Q: Which surface of the target does this minibinder cover?

A: A mostly helical patch on ribosomal RNA small subunit methyltransferase G from Desulfovibrionaceae, where hydrophobic side chains lie among lysines and arginines. All structures and binding outcomes here are computed predictions, with nothing measured experimentally.

Q: The target sequence is: MAEININAADILGAASKAGRKLKDNTAQDEGFKAATDQARVLAYYLTLLVKWNKSMNLVGPQGWEQVFHSLIIDSLHLADFLDSLELPSNPVTLDLGAGAGLPGIPLRALWQAGDYRLVESREKRCIFMRTALRMMKLPRTDVFQGRAEKIPSETLPADLILSKAFMPWKELLEFVKPMLAEQGRIVILSNDPAPSEQDLDGPGYELEDSMQYKAGDKTHYFWCLRRM

The 91-residue starting binder is: MTDREMAIYREKKLAKDHPKIAYLVKVALMIYDRSSGGEGDNPEYKEEDQKNIKKGLKYAIKFQNENPNSKNDDLMDGVAWIIFIMMLFAD

Here is the predicted structure of the unmutated complex.
Amino acid sequence: MAEININAADILGAASKAGRKLKDNTAQDEGFKAATDQARVLAYYLTLLVKWNKSMNLVGPQGWEQVFHSLIIDSLHLADFLDSLELPSNPVTLDLGAGAGLPGIPLRALWQAGDYRLVESREKRCIFMRTALRMMKLPRTDVFQGRAEKIPSETLPADLILSKAFMPWKELLEFVKPMLAEQGRIVILSNDPAPSEQDLDGPGYELEDSMQYKAGDKTHYFWCLRRM
Amino acid sequence: MTDREMAIYREKKLAKDHPKIAYLVKVALMIYDRSSGGEGDNPEYKEEDQKNIKKGLKYAIKFQNENPNSKNDDLMDGVAWIIFIMMLFAD
Repeated sequence: MAEININAADILGAASKAGRKLKDNTAQDEGFKAATDQARVLAYYLTLLVKWNKSMNLVGPQGWEQVFHSLIIDSLHLADFLDSLELPSNPVTLDLGAGAGLPGIPLRALWQAGDYRLVESREKRCIFMRTALRMMKLPRTDVFQGRAEKIPSETLPADLILSKAFMPWKELLEFVKPMLAEQGRIVILSNDPAPSEQDLDGPGYELEDSMQYKAGDKTHYFWCLRRM
Repeated sequence: MTDREMAIYREKKLAKDHPKIAYLVKVALMIYDRSSGGEGDNPEYKEEDQKNIKKGLKYAIKFQNENPNSKNDDLMDGVAWIIFIMMLFAD
């Protein structure tokens, strides 16, 4: 067996240790129905990430348990958060500045609605993500290698835009406004609480929902913003 | 299918049109089998396997980069599997 012995049981155990439980996914047309299949493909992703990180500096934490509890855990919370939103049944989703695919690729193991495009300009990140996606067999998920300004217009408008550390949020809101569908949302993953409604009024957005959770010593926030 | 069975299928499927990729699938399977059997640390195989890993990764990564929009799933799944296995056992 492989030198890194990460398997589905390790994922399920780490989730349980964090107070999270992977759920059977009965709402999807295709993809993984069982929590054990979700855990199996997450184990593939985490195995690849830890091995590649040794030479490619994809993420800060080095051990798989640290990576799970500081980074993968975001995707578990995000899947629940997105399920709580009233999104279209087959949304078009863009993940801007996807990096090594965090939170997006683990998210797609748990939340497989619609079409999902990871947008990343850096070649090594895209190689990693394409390899991981092929091994995981995630439905309707692909990588666009390029600057976000170059996203093909036929993939727009987006029903959902996800962003983690892509650009400052005020600049991001202006940048994505022409890319969003009329009822479109942007979900920002942040270390800060959502901006005030006064600060959002200028750019023409309103706060639809937000949540927070503890990830190690830090508090992580999701902001769901809808343009007015 | 098991990963082993799928690798054998891919080697056979790709042999005619993509013989270098088919060969690398075979090499990756051999490295995988040695590690499963506890032979991965055998000095006789370790040096050879690391040399093959270095060559195979270079080729497979380049191939993936040059074919980002290929719709040949058997081919590109094979390329991804080569990369995955060889990275897994790289020193």

Each round alters the best binder so far, the template. What does D41->N + A80->Y + F84->L do?

A: The calculation strongly disfavors it. In the binder's fourth helix, A80 rests against target T131 and R134, and F84 against T47, L48 and M135, while loop residue D41 makes no lasting contact. The variant cannot be placed reliably. Tyrosine may overcrowd position 80, but no swap is isolated.

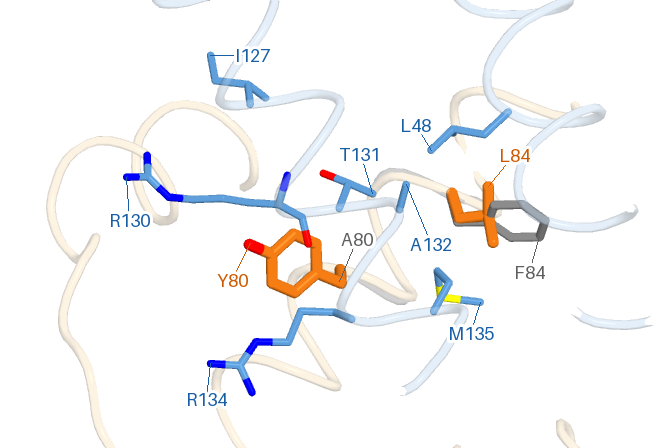
F84->L + A80->Y overlaid on the template's pose near target L48, T131 and M135, with old side chains gray, new ones orange and target residues blue. Here and below, any dashes link polar atoms that lie close in one sampled model; the discussion ignores those that don't recur across predictions.

Q: And P68->A + W81->L + F84->Y?

A: This is predicted to be advantageous, and all three swaps enter the template. Binder loop position 68 still grazes target R130, and L81 keeps the contact with M135. Y84 retains target L48 and M135 but leaves T47. These similar contacts don't reveal which swap helps.

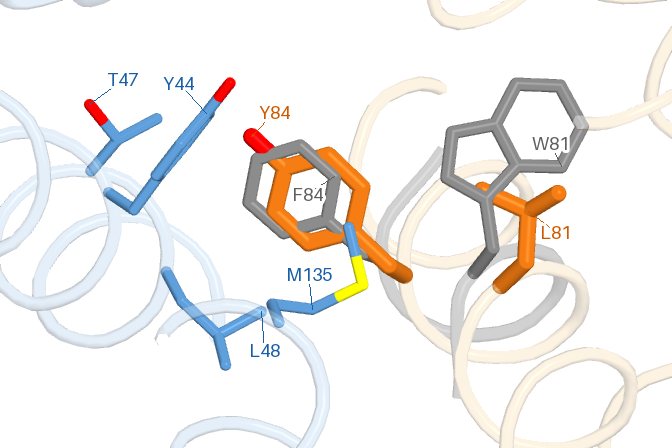
F84->Y + W81->L beside target Y44, T47, L48 and M135.

Q: What about S36->T, in the second helix?

A: It is predicted to be tolerated, without gain, so the template stays. Neither side chain steadily touches the target.

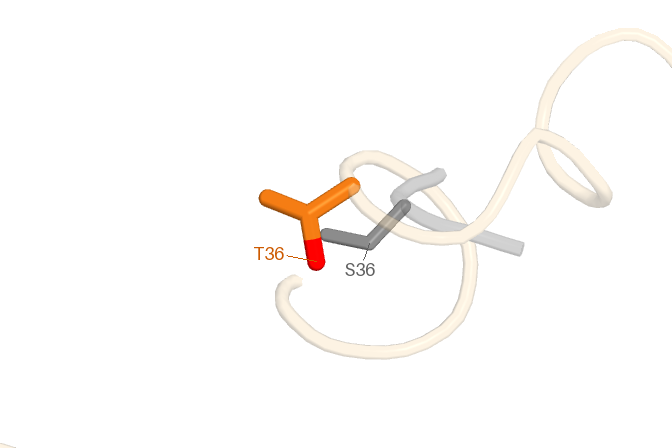
S36->T, with no target residue near enough to draw.

Q: How does I83->F fare, in the fourth helix?

A: It is disfavored by the calculation. I83 lies against target W52 and T131, whereas phenylalanine meets W52 and I127. Binder Q64 also loses its hydrogen bond to T131, suggesting that the ring disturbs the neighboring fit.

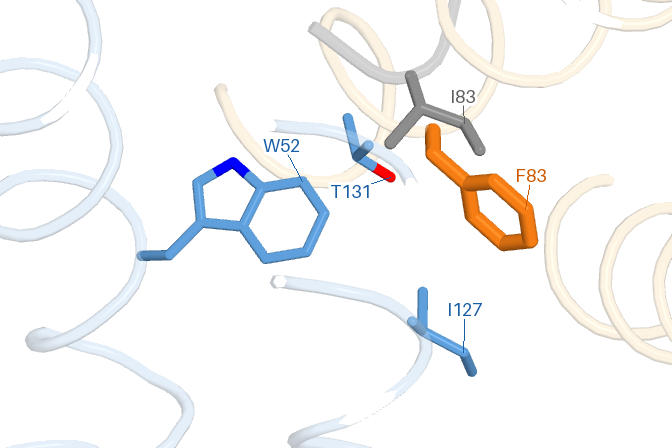
I83->F among target W52, I127 and T131.

Q: And Y84->I?

A: The swap is predicted to be severely damaging. Isoleucine keeps target L48 and M135 and adds T131, so the contacts alone don't explain it. A branched side chain may fill this site less well than a flat ring.

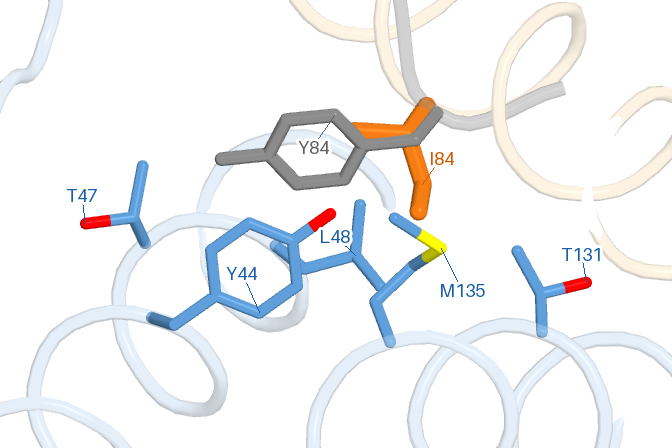
Y84->I near target L48, T131 and M135.

Q: What happens with A68->G?

A: The calculation disfavors it. Removing the methyl group ends a light contact with target R130, and glycine may also loosen the binder's loop.

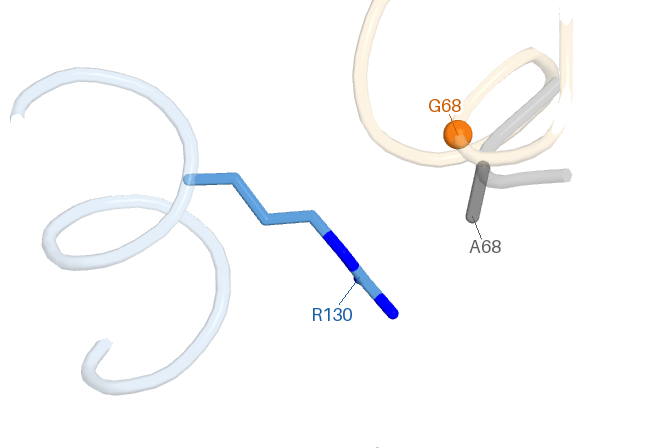
A68->G beside target R130.

Q: And I61->M, in the third helix?

A: It is favored by the calculation and joins the template. Methionine keeps target I127 and also reaches W52, plausibly because it is longer and more flexible. Binder Q64 gains contact with I127 too, although N65 loses its hydrogen bond to target E123.

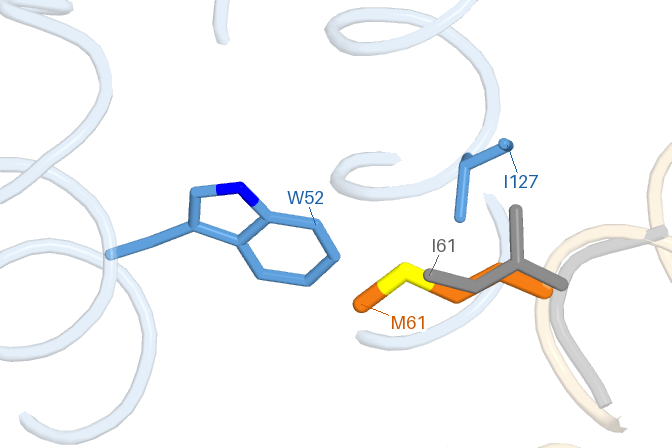
I61->M with target W52 and I127.

Q: What does R10->Y do, in the first helix?

A: It is predicted to be advantageous and is carried forward. R10 holds a positive charge near target K137, which neutral tyrosine only brushes. Binder D77 gains a salt bridge to that lysine, so relief of repulsion is a likely explanation.

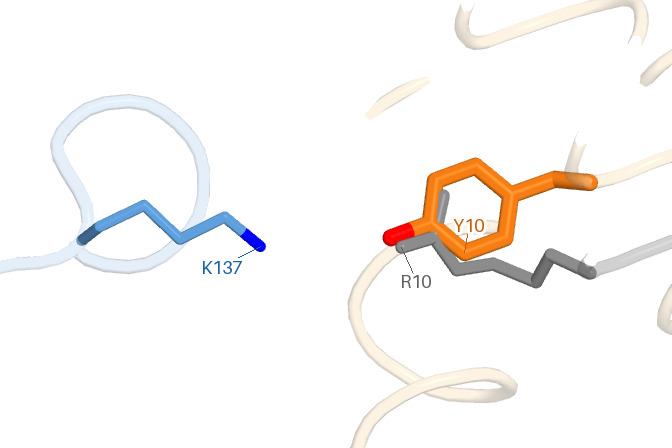
R10->Y near target K137.

Q: And A90->Y, in the binder's tail?

A: The calculation is indifferent, and A90 stays. A backbone hydrogen bond to target K51 gives way to a glancing contact with S55, suggesting that this bond is dispensable.

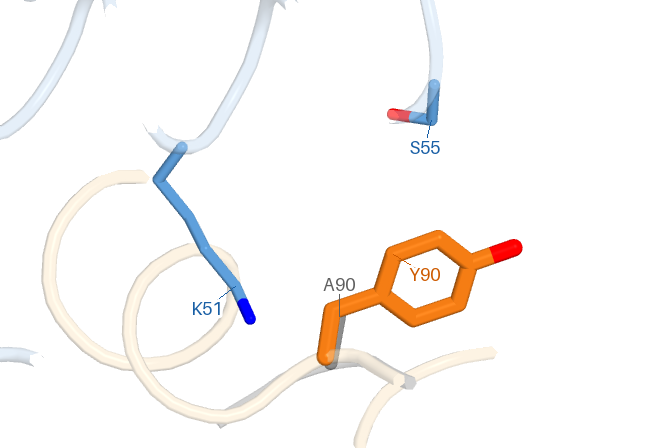
A90->Y beside target K51 and S55.

Q: How about N65->Y + M76->K + Y84->R?

A: This round is heavily disfavored by the calculation. In the template, N65 touches target E123, M76 meets R134, and Y84 covers Y44, L48 and M135. No dependable arrangement emerges for the variant. Replacing hydrophobic contacts with positive charges probably suits this basic surface poorly, though the effects can't be separated.

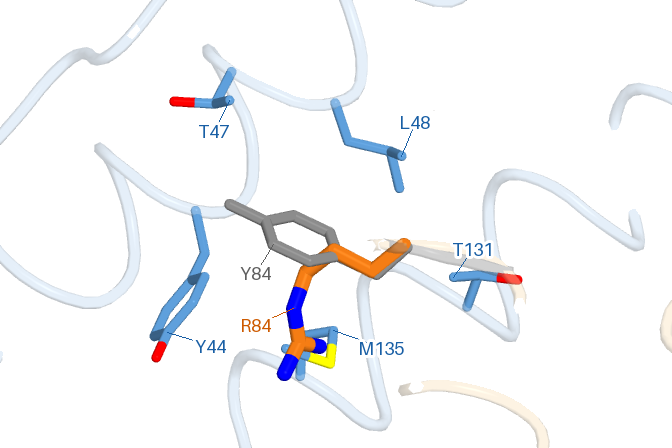
Y84->R overlaid on the template's pose near target Y44, L48 and M135.

Q: And M76->L + Y84->Q + M87->W?

A: Together they are predicted to be very damaging. L76 keeps target R134. Q84 hydrogen-bonds to target Y44 but abandons L48 and M135, while W87 keeps target W52 and trades K51 for M56. Elsewhere, binder D3, M61 and Q64 lose contacts. Uncovering the hydrophobic patch may contribute, but no swap can take the blame alone.

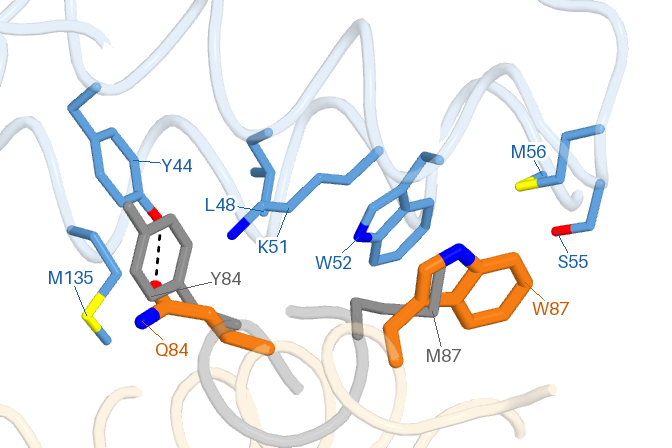
Y84->Q + M87->W near target Y44, L48, W52 and M56.

Q: What about M6->R, in the first helix?

A: It is predicted to be tolerated, leaving the template unchanged. M6 skims target Y44 and M135. Arginine hydrogen-bonds to Y44 but approaches target R40, so attraction and repulsion may cancel.

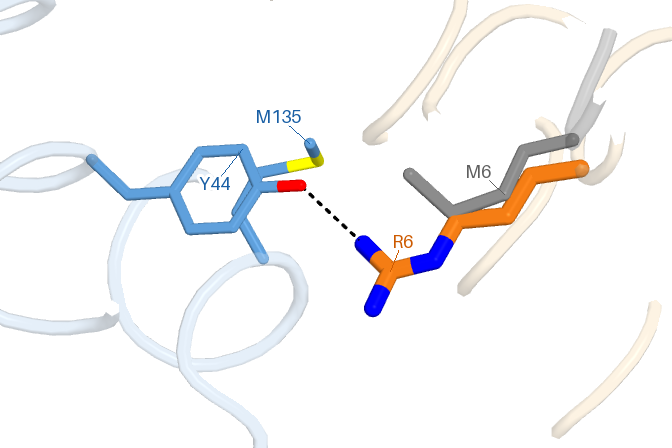
M6->R beside target Y44 and M135.

Q: And A80->H?

A: The calculation disfavors it sharply. Histidine adds target R130 to alanine's T131 and R134, and new hydrogen bonds form elsewhere. However, binder M76 loses target R134 and L81 loses M135, as though the larger side chain props the helix away.

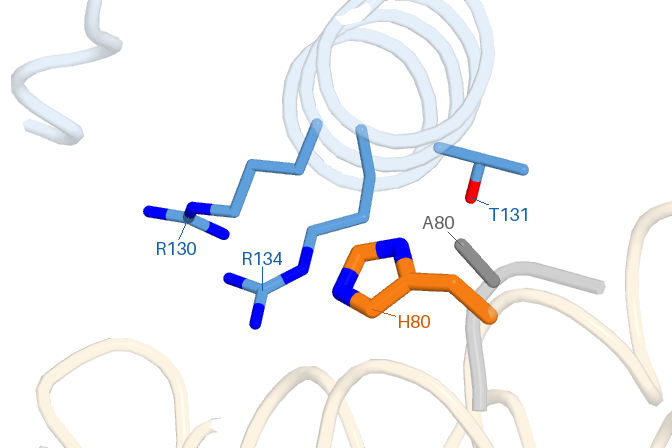
A80->H against target R130, T131 and R134.

Q: How does I83->L compare?

A: It comes out about level in the calculation, so I83 stays. Leucine keeps target T131 but loses W52. New hydrogen bonds from binder Q64, N65 and L88 may compensate.

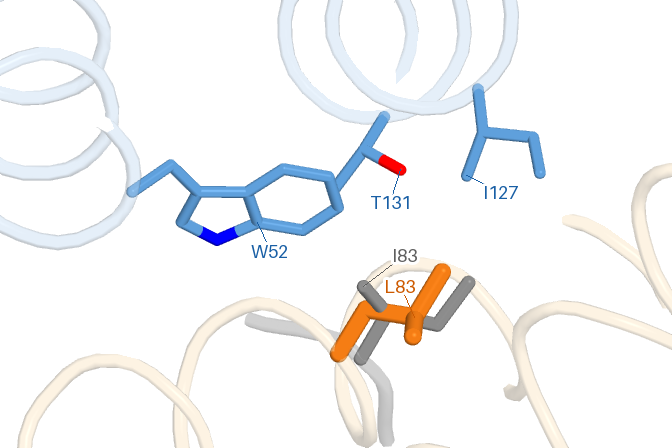
I83->L near target W52, I127 and T131.

Q: And A80->Q?

A: It is predicted to be highly damaging. Alanine's fit against target T131 and R134 gives way to an uncertain placement of the binder. As with histidine, there seems to be too little room.

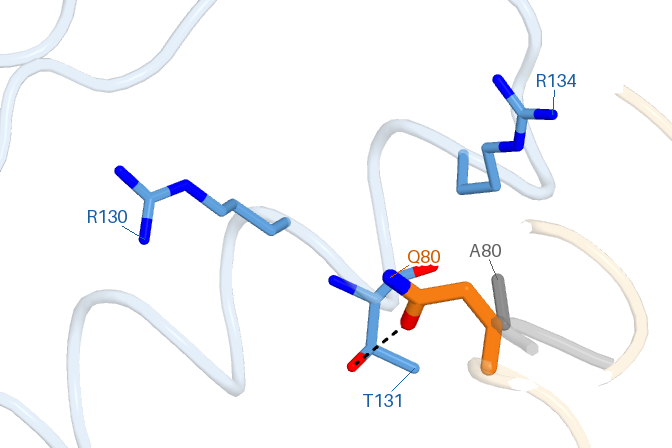
A80->Q with target R130, T131 and R134.

Q: What comes of I83->Y?

A: It is strongly disfavored by the calculation. No trustworthy pose is available to show new contacts. Since phenylalanine also does poorly and leucine is tolerated, the space by target W52 and T131 appears to prefer aliphatic side chains. Burying a hydroxyl could add a further cost.

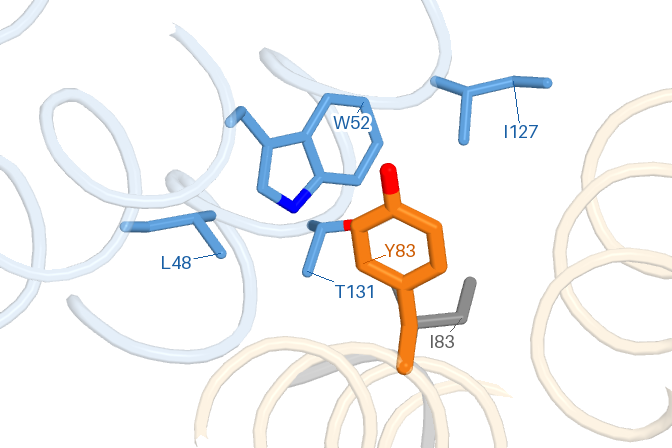
I83->Y overlaid on the template's pose near target W52, I127 and T131.

Q: And Y10->L + D73->L + Y84->F?

A: The combination is predicted to be damaging. L10 loses the light touch on target K137, and L73 replaces a salt bridge to target R134 with a backbone hydrogen bond. F84 keeps target L48 and M135 but drops Y44, and binder M76 leaves R134. Any of these losses could matter.

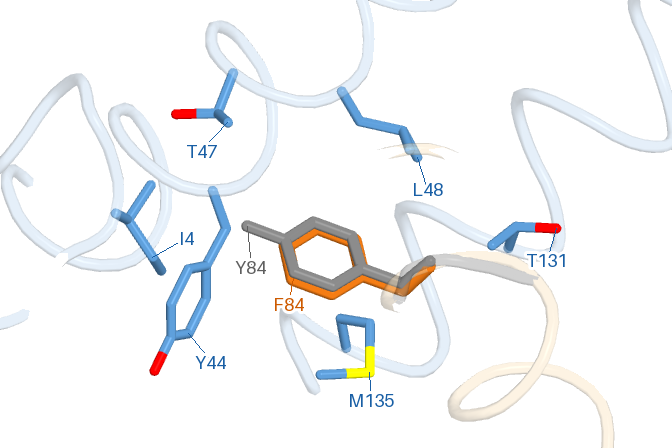
Y84->F among target Y44, L48 and M135.

Q: What about F89->Y, in the fourth helix?

A: The calculation shows no real preference, and F89 stays. Neither ring holds a steady target contact, and binder M87 loses target K51 at no evident cost.

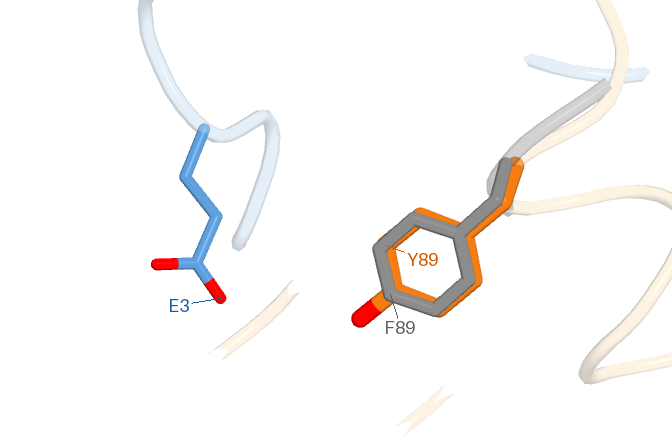
F89->Y with target E3.

Q: Which design ranks best overall?

A: The one carrying R10->Y + I61->M + P68->A + W81->L + F84->Y. The calculation greatly favors it over the start and models its interface confidently. Its sequence is: MTDREMAIYYEKKLAKDHPKIAYLVKVALMIYDRSSGGEGDNPEYKEEDQKNIKKGLKYAMKFQNENANSKNDDLMDGVALIIYIMMLFAD

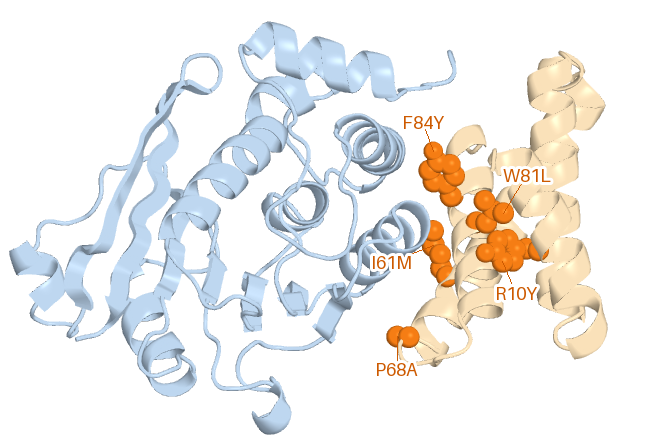
The whole complex, with the target pale blue, the binder pale orange and side chains differing from the start as orange spheres.

Q: So what does this target want from a binder?

A: The predictions favor a closely fitting fourth helix. That means a small alanine at 80 against target T131 and R134, isoleucine or leucine at 83, and an aromatic ring at 84, tyrosine in the best design, over target L48 and M135. Hydrophobic L81 and M87 flank these binder positions, and from the third helix a flexible methionine at 61 spans target W52 and I127.

Around this core, the favored binder pairs acidic D73 and D77 with target R134, and D77 with K137 too, while keeping its own position 10 uncharged. Binder positions 6, 36, 89 and 90 tolerate the swaps tried. The predictions argue against bulk at 80, rings at 83, giving up the ring at 84, glycine at 68, and positive charge facing target K137.